# Mutations in a minibinder against a Bacillales acyl-CoA hydrolase

Target, acyl-CoA hydrolase from Bacillales: MEKKMSESYTVKTSNVLPPDTNNHQTLYGGRLMEYIDDVASIAARRHSRSKVVTASIDSVDFLEPINLGDVVILEAMVTHTGTSSMEVLVKISKEELEESGEVSLAAFSFLTFVALSDDKKPIKVPKLIPDNDRLKWLDETGEERSEHRRHRRDRSKALREFFANDLLD

Starting binder: SEEEIMATIKWILQLIELAVNYYEEIKYNPELSEEEKEDAAKELVGILYTAEDNMDKLRELLQ

Computed backbone of the complex, before any changes:
Amino acid sequence: MEKKMSESYTVKTSNVLPPDTNNHQTLYGGRLMEYIDDVASIAARRHSRSKVVTASIDSVDFLEPINLGDVVILEAMVTHTGTSSMEVLVKISKEELEESGEVSLAAFSFLTFVALSDDKKPIKVPKLIPDNDRLKWLDETGEERSEHRRHRRDRSKALREFFANDLLD
Amino acid sequence: SEEEIMATIKWILQLIELAVNYYEEIKYNPELSEEEKEDAAKELVGILYTAEDNMDKLRELLQ
């Protein structure tokens, strides 16, 4: 079974309201992470048409703050697949709604989901067909991103041994 | 916070359960090709690394 990359495209928009902001009137990271996981899981479920579980969340690359009164726009899409795994890109934009209407890139993140049967067993996902050359690049570079994730964790072993003691010991 | 600690513990448990299920599928599912088994093994290793990262996070939260 095969699916076009665009078939998983999912959009979430939200107002940035005072409860969502920190003391500097910017959207706090925890709320943004909730939005990211929510929209990404839906994109993964659209691709697999199954239950999913989050297998990893990469760090968010923050480019610009998202301010009180902005509209935050999250766009998610499955960009690479393994046997049972789906990599989802989330593009985060902000829109200055009441003044210019300018939309700018604010952040992006990659997540990995695994498709599950009702018995919580991993199941095969559809193969990904990129819609065009730009999207093909995302799929083709996906294995490199997966290898980089594994390599990064090998480096963290030394830091974990350092943290086995209290930081100030 | 207590909520963050409990969420981290629950996610670790889910990842370990997932890892067990991956191993069983690789070993016992005749519908997986050899290439699919090799790829699934890479996926399993990645899941274990995510669990390890979250065990480190849990230790930090408990300090």

All structures and binding effects described here were computed, not measured.

## E36L + E43R

The first candidate changed two glutamates in binder helix 2. Glu36 had bonded to target Thr83 and Lys124, while Glu43 had hydrogen-bonded to the target backbone from Thr83 through Ser85.

Carrying E36L + E43R, the binder was predicted to be far weaker than its parent, the starting design. It could not be placed reliably on the target. Arginine probably could not replace a carboxylate accepting backbone hydrogen bonds, though losing Glu36 may also have mattered.

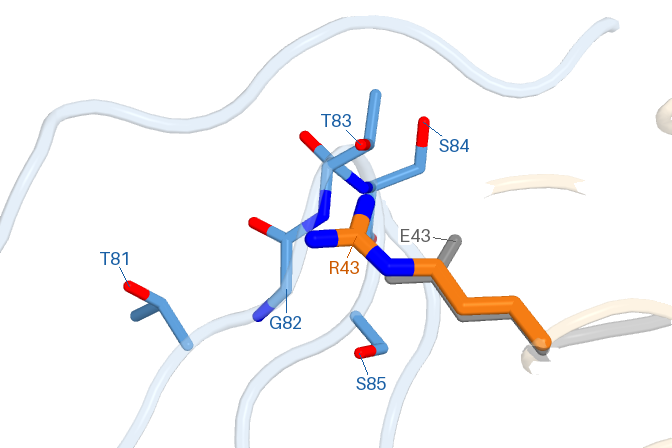
E43R is laid onto the parent's pose near target Thr83, Ser84 and Ser85, with the old side chain gray, the new one orange and target residues blue. In every panel, a dashed line is a polar contact in that particular model; the discussion ignores those that don't recur across predictions.

## Q14R + L18I

In binder helix 1, Gln14 had grazed target Val53, and Leu18 had rested against target Val53 and Val114.

Q14R + L18I left the predicted hold on the target looser than the parent's. Arg14 leaned on target Val53, while Ile18 met target Val53 and Leu116 but no longer Val114. Isoleucine branches closer to the backbone and may have fitted this hydrophobic patch less well, although its effect was not isolated.

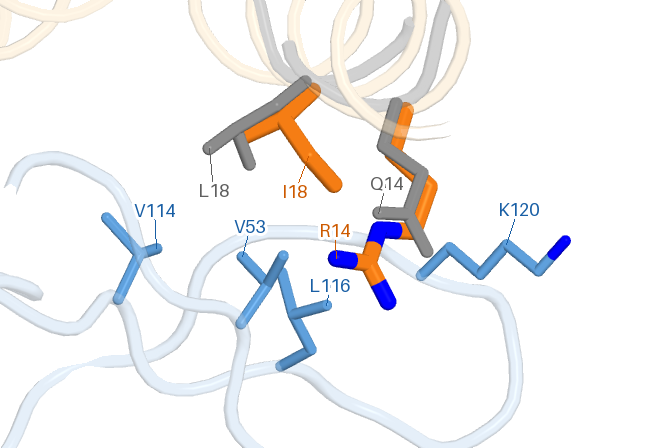
L18I and Q14R are shown with target Val53, Val114, Leu116 and Lys120.

## L15M + Q63M

Leu15, in binder helix 1, had touched target Ala55, whereas the binder's terminal Gln63 had no lasting partner.

Here L15M + Q63M kept computed binding about steady, and the parent was retained. Met15 still covered target Ala55, and Met63 stayed off the interface. One flexible hydrophobic side chain apparently served as well as another at position 15.

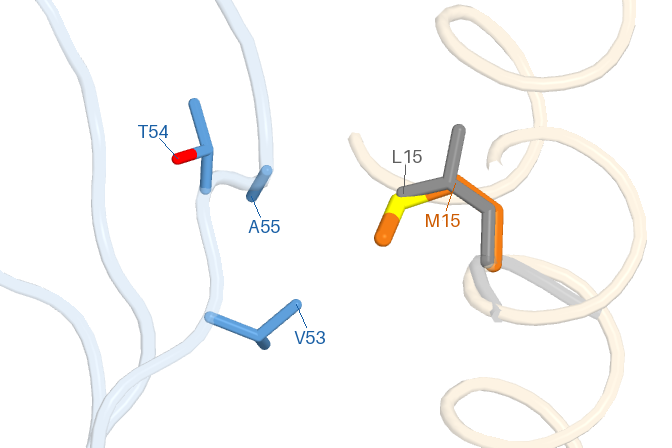
L15M is shown beside target Val53, Thr54 and Ala55.

## E17D + L18A

This candidate shortened two neighbors in binder helix 1: Glu17, which had formed a salt bridge with target Lys120, and Leu18, which had covered target Val53 and Val114.

Engineered into the parent, E17D + L18A greatly loosened modelled binding. No dependable bound structure emerged. Alanine probably left the valines uncovered, and aspartate may have fallen short of the lysine.

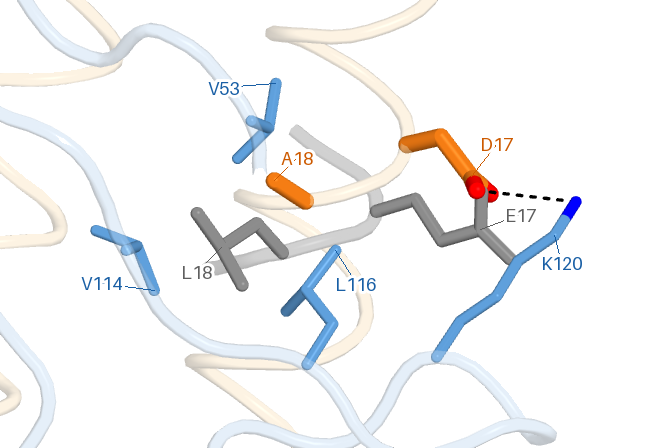
L18A and E17D are shown with target Val53, Val114, Leu116 and Lys120.

## E31W + D56M

Glu31, in the binder's connecting loop, had made a backbone hydrogen bond to target Lys124. Binder Asp56, in helix 2, had paired with target Arg160.

If tested, E31W + D56M was expected to come out behind the parent. Trp31 only brushed the lysine, and Met56 found no stable partner. Either lost polar contact could have been responsible, since each mutation removed an acid near a basic target residue.

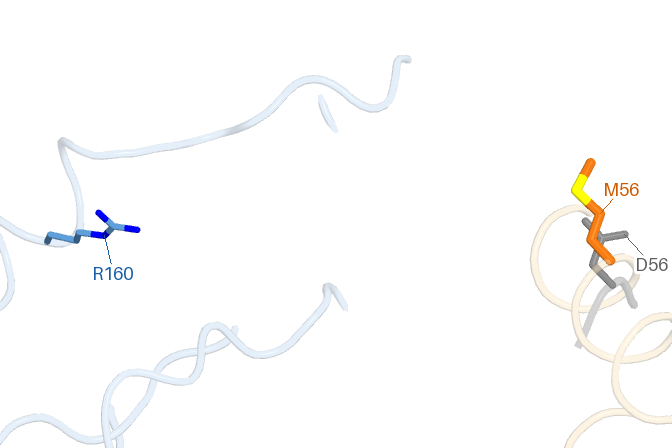
D56M is shown with target Arg160.

## Y49W + E52D

In binder helix 2, Tyr49 had lain against target Arg153, while Glu52 had made no persistent contact.

Y49W + E52D had a roughly neutral influence on predicted binding and was not kept. Trp49 still lay against the arginine, and Asp52 gained a salt bridge to it. Either aromatic ring seemed adequate, and exposed charge pairs often add little because water competes for them.

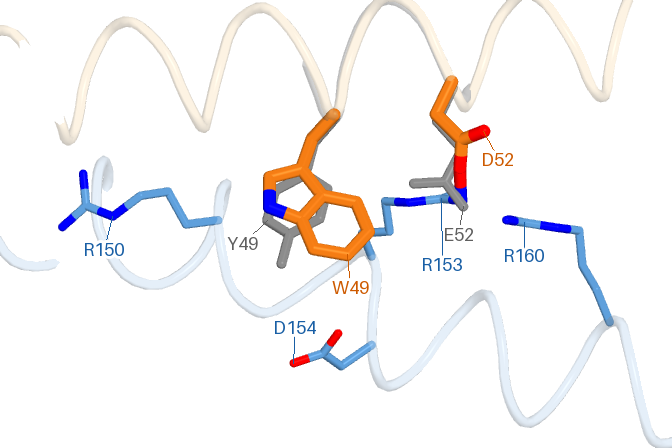
Y49W and E52D are shown with target Arg150, Arg153, Asp154 and Arg160.

## W11R + D56E

Trp11, in binder helix 1, had hydrogen-bonded to the backbone of target Thr54 and pressed against that residue and Ile57. Binder Asp56 had formed a salt bridge with target Arg160.

Carrying W11R + D56E, the binder was predicted to be little different from the parent, which stayed in place. Arg11 kept the hydrogen bond without the ring's packing, and Glu56 scarcely reached target Arg160. Donating that bond may have sufficed, or new contacts, such as binder Ile47 against target Ala55, may have compensated.

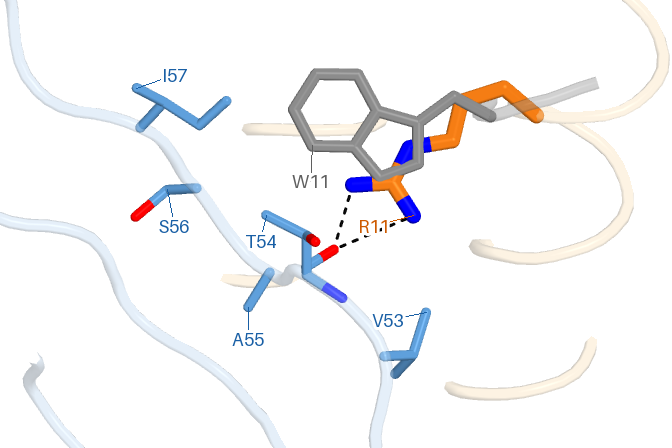
W11R is shown along the target strand from Val53 to Ile57.

## L18V + L32E

Binder Leu18 had sat on target Val53 and Val114, while Leu32, in the binder's loop, had skimmed target Thr83 and Lys124.

L18V + L32E left the modelled hold much looser than the parent's, with no trustworthy placement on the target. Valine was plausibly too short for the patch, consistent with the alanine candidate, but the new charge at position 32 could have contributed.

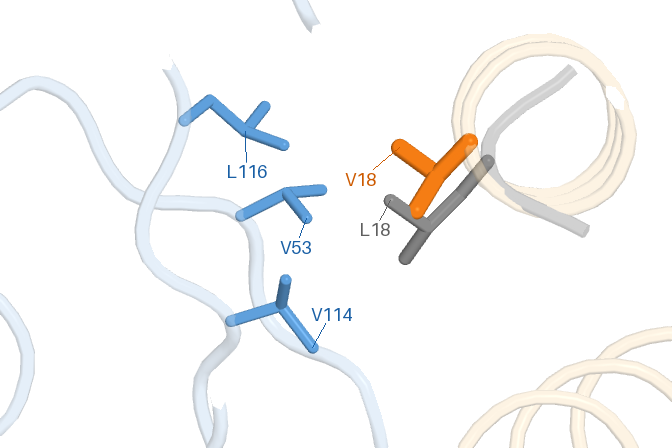
L18V is shown with target Val53, Val114 and Leu116.

## T50S + E52A

Thr50, in binder helix 2, had hydrogen-bonded to the backbone of target Ala55. Binder Glu52 had lacked a regular partner.

Here T50S + E52A kept predicted binding about level and was not carried forward. Ser50 preserved the bond, Ala52 touched target Arg153, and binder Asp53 gained a salt bridge to target Arg152. The hydroxyl at position 50 seemed to matter more than the methyl group.

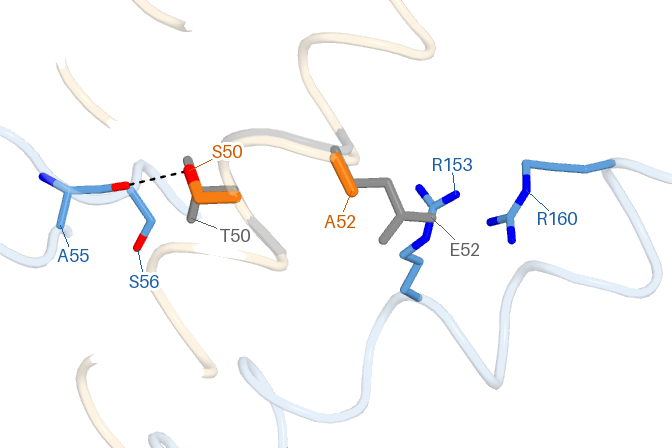
T50S and E52A are shown with target Ala55, Ser56, Arg153 and Arg160.

## A40M + D56E

Ala40, in binder helix 2, had only just reached target Thr83. Farther along that helix, Asp56 had paired with target Arg160.

Engineered into the parent, A40M + D56E greatly tightened predicted binding, and this candidate became the new parent. Met40 lay across target Thr83 and Pro122. Glu56 hardly touched the arginine, and binder Glu36 lost its backbone bond to target Thr83. Because D56E had also appeared in a neutral candidate, the likelier explanation was methionine filling space between two target loops, although A40M was never tried alone.

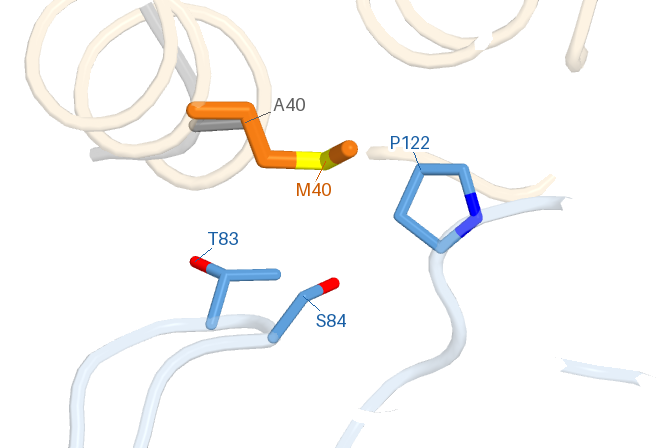
A40M is shown with target Thr83, Ser84 and Pro122.

## E17K + E43K

This candidate reversed two binder charges. Glu17 had paired with target Lys120, and Glu43 had bonded to the target loop and strand from Thr83 to Ser85.

In a test, E17K + E43K was expected to fall far behind the new parent. No reliable complex was found. Lys17 probably repelled target Lys120, while Lys43 could not accept the hydrogen bonds that glutamate had.

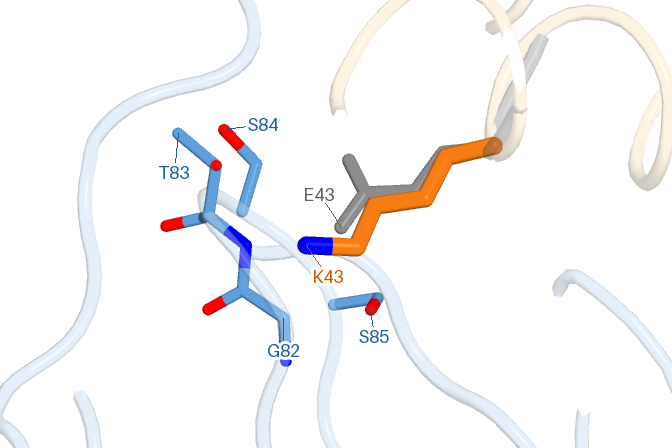
E43K is laid onto the parent's pose beside target Gly82, Thr83, Ser84 and Ser85.

## K42Y + A51I

Lys42, in binder helix 2, had rested against target Arg150, bringing like charges together. Binder Ala51 had made no sustained target contact.

K42Y + A51I favored computed binding, and the candidate became the parent. Tyr42 lay against the arginine, and Ile51 remained off the interface, while binder Tyr49 lost a hydrogen bond to target Asp154. A neutral aromatic ring probably relieved the repulsion, though an effect of isoleucine within the binder could not be excluded.

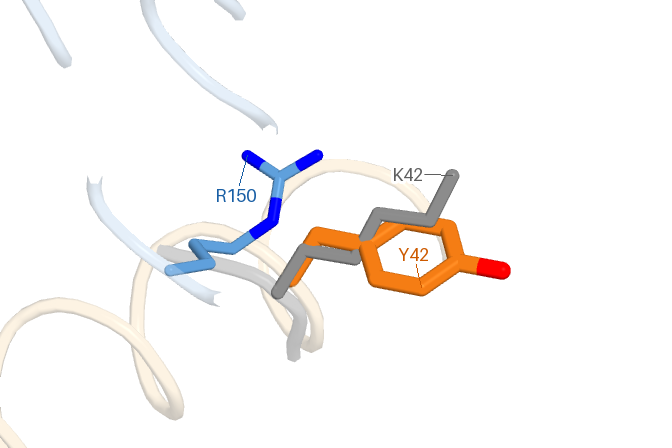
K42Y is shown with target Arg150.

## D39E + E43Q

In binder helix 2, Asp39 had hydrogen-bonded to the backbone and side chain of target Thr83. Binder Glu43 had bonded to the target's Thr83 to Ser85 backbone and Ser85 hydroxyl.

Carrying D39E + E43Q, the binder was predicted to be much weaker than the parent. Glu39 kept its bonds, but Gln43 merely touched target Ser85, and binder contacts with target Lys121 and Lys124 were lost. This suggested that position 43 needed a carboxylate, since even the similarly shaped amide did not sustain the network.

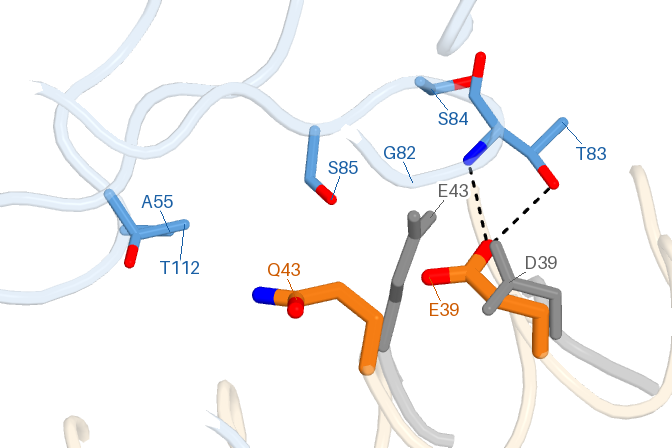
E43Q and D39E are shown with target Gly82, Thr83, Ser84 and Ser85.

## E17D + E43K

Binder Glu17, the partner of target Lys120, was shortened, and binder Glu43, which had gripped target Thr83 through Ser85, became lysine.

E17D + E43K left the predicted hold far looser than the parent's. Asp17 lost the salt bridge, and Lys43 touched target Ser85 without hydrogen bonding. Binder Glu25 also lost its salt bridge to target Lys121. Both reach at position 17 and charge at position 43 may have mattered.

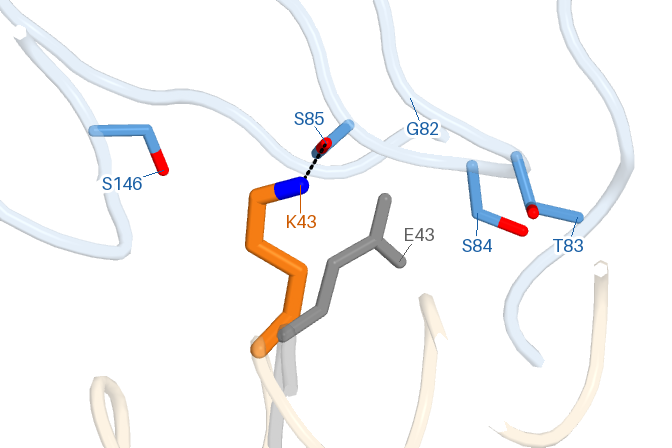
E43K is shown with target Gly82 to Ser85 and Ser146.

## W11Y + N21G

In binder helix 1, Trp11 had bonded to target Thr54 and covered it along with Ser56 and Ile57. Binder Asn21 had hydrogen-bonded to the backbone of target Lys120.

Here W11Y + N21G lowered modelled binding. Tyr11 kept only the Thr54 contacts, Gly21 lost the bond, and the salt bridges to target Lys120 and Lys121 disappeared. Since arginine had been tolerated at position 11, suspicion fell more on glycine, which lacks a side chain and tends to destabilize helices.

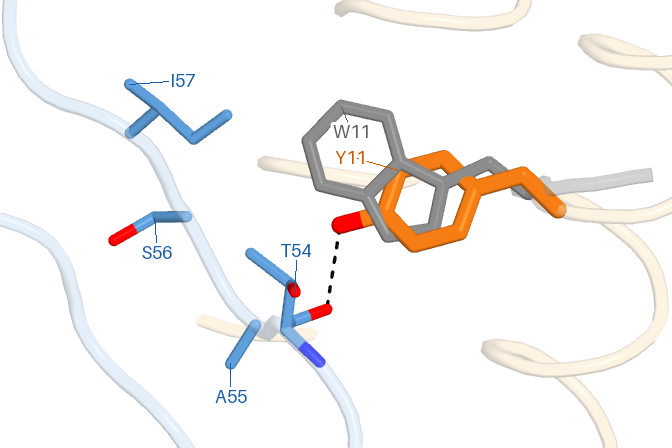
W11Y is shown with target Thr54, Ala55, Ser56 and Ile57.

## Y22F + E52H

Tyr22, in binder helix 1, had nestled against target Val114 and Pro122. In this parent, binder Glu52 had formed a salt bridge with target Arg153.

Engineered into the parent, Y22F + E52H loosened predicted binding. Phe22 kept the same partners, whereas His52 left target Arg153 and only grazed Arg160. The lost salt bridge may have counted, but alanine had been tolerated at position 52 in an earlier parent, so the missing tyrosine hydroxyl was also a possible cause.

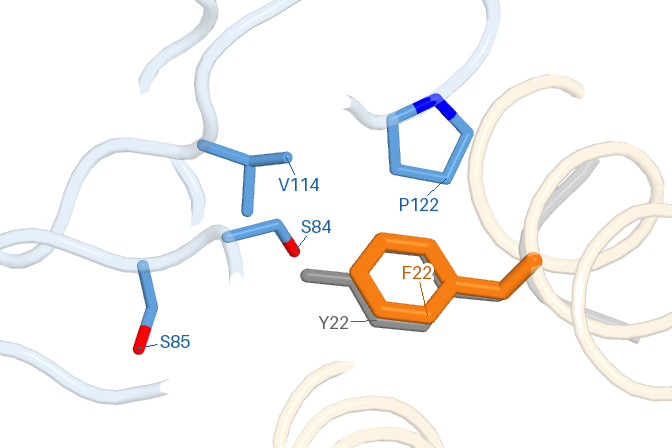
Y22F is shown with target Ser84, Ser85, Val114 and Pro122.

## E17R + L18R

Arginines replaced binder Glu17, which had paired with target Lys120, and binder Leu18, which had shielded target Val53 and Val114.

If tested, E17R + L18R was expected to finish far behind the parent. Its position on the target was too uncertain to assign contacts. The mutations probably set one positive charge beside a lysine and another against a hydrophobic surface.

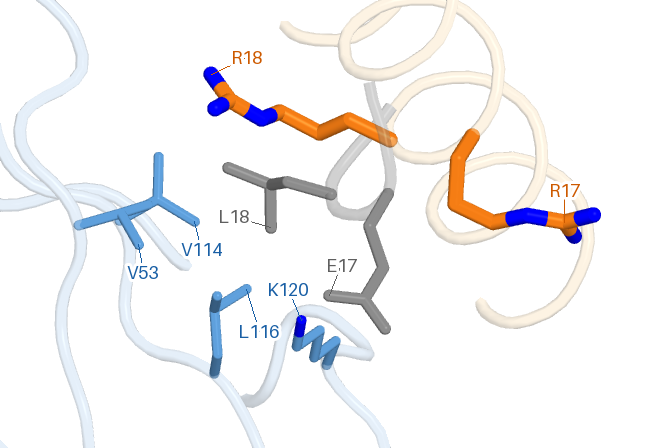
L18R and E17R are shown with target Val53, Val114, Leu116 and Lys120.

## D39Y + M40H

In binder helix 2, Asp39 had hydrogen-bonded to target Thr83, and its neighbor Met40 had spanned target Thr83 and Pro122.

D39Y + M40H strongly disfavored computed binding. Tyr39 gave up the threonine to touch target Gly82 and bond to target Glu143, while His40 kept target Thr83 but lost Pro122. The new bond apparently could not make up for the original hydrogen bonds and hydrophobic bridge.

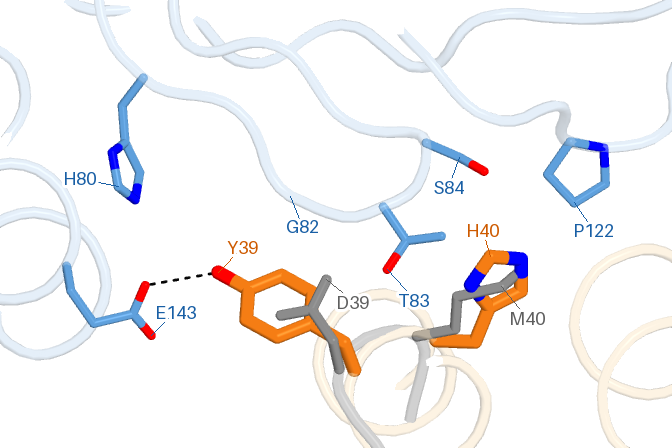
D39Y and M40H are shown with target Gly82, Thr83, Pro122 and Glu143.

## A40M + K42Y + A51I + D56E

The best design combined these four mutations and was predicted to bind far better than the start, with a confidently modelled interface.

Final binder: SEEEIMATIKWILQLIELAVNYYEEIKYNPELSEEEKEDMAYELVGILYTIEDNMEKLRELLQ

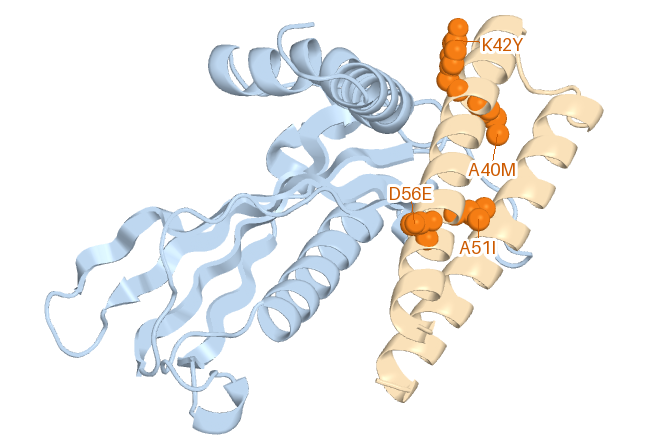
The whole final complex shows the target in pale blue and the binder in pale orange, with side chains that differ from the start as orange spheres.

## What this target wanted from a binder

Because mutations came in pairs, preferences at single positions remained inferences. In binder helix 2, the predictions favored carboxylates at 39 and especially 43, facing target Thr83 through Ser85. They also favored a long hydrophobic side chain at 40, reaching target Pro122, and a neutral aromatic at 42, beside target Arg150.

In binder helix 1, they favored leucine at 18 and tyrosine at 22 around target Val114, with glutamate at 17 and asparagine at 21 engaging target Lys120. Other binder positions appeared more forgiving, accepting another hydrogen-bond donor at 11, hydrophobic residue at 15, aromatic at 49 or hydroxyl at 50.

The predictions argued against shortening, rebranching or charging binder Leu18, putting glycine at 21, removing the carboxylate at 43, or placing positive charges next to target Lys120 and Arg150.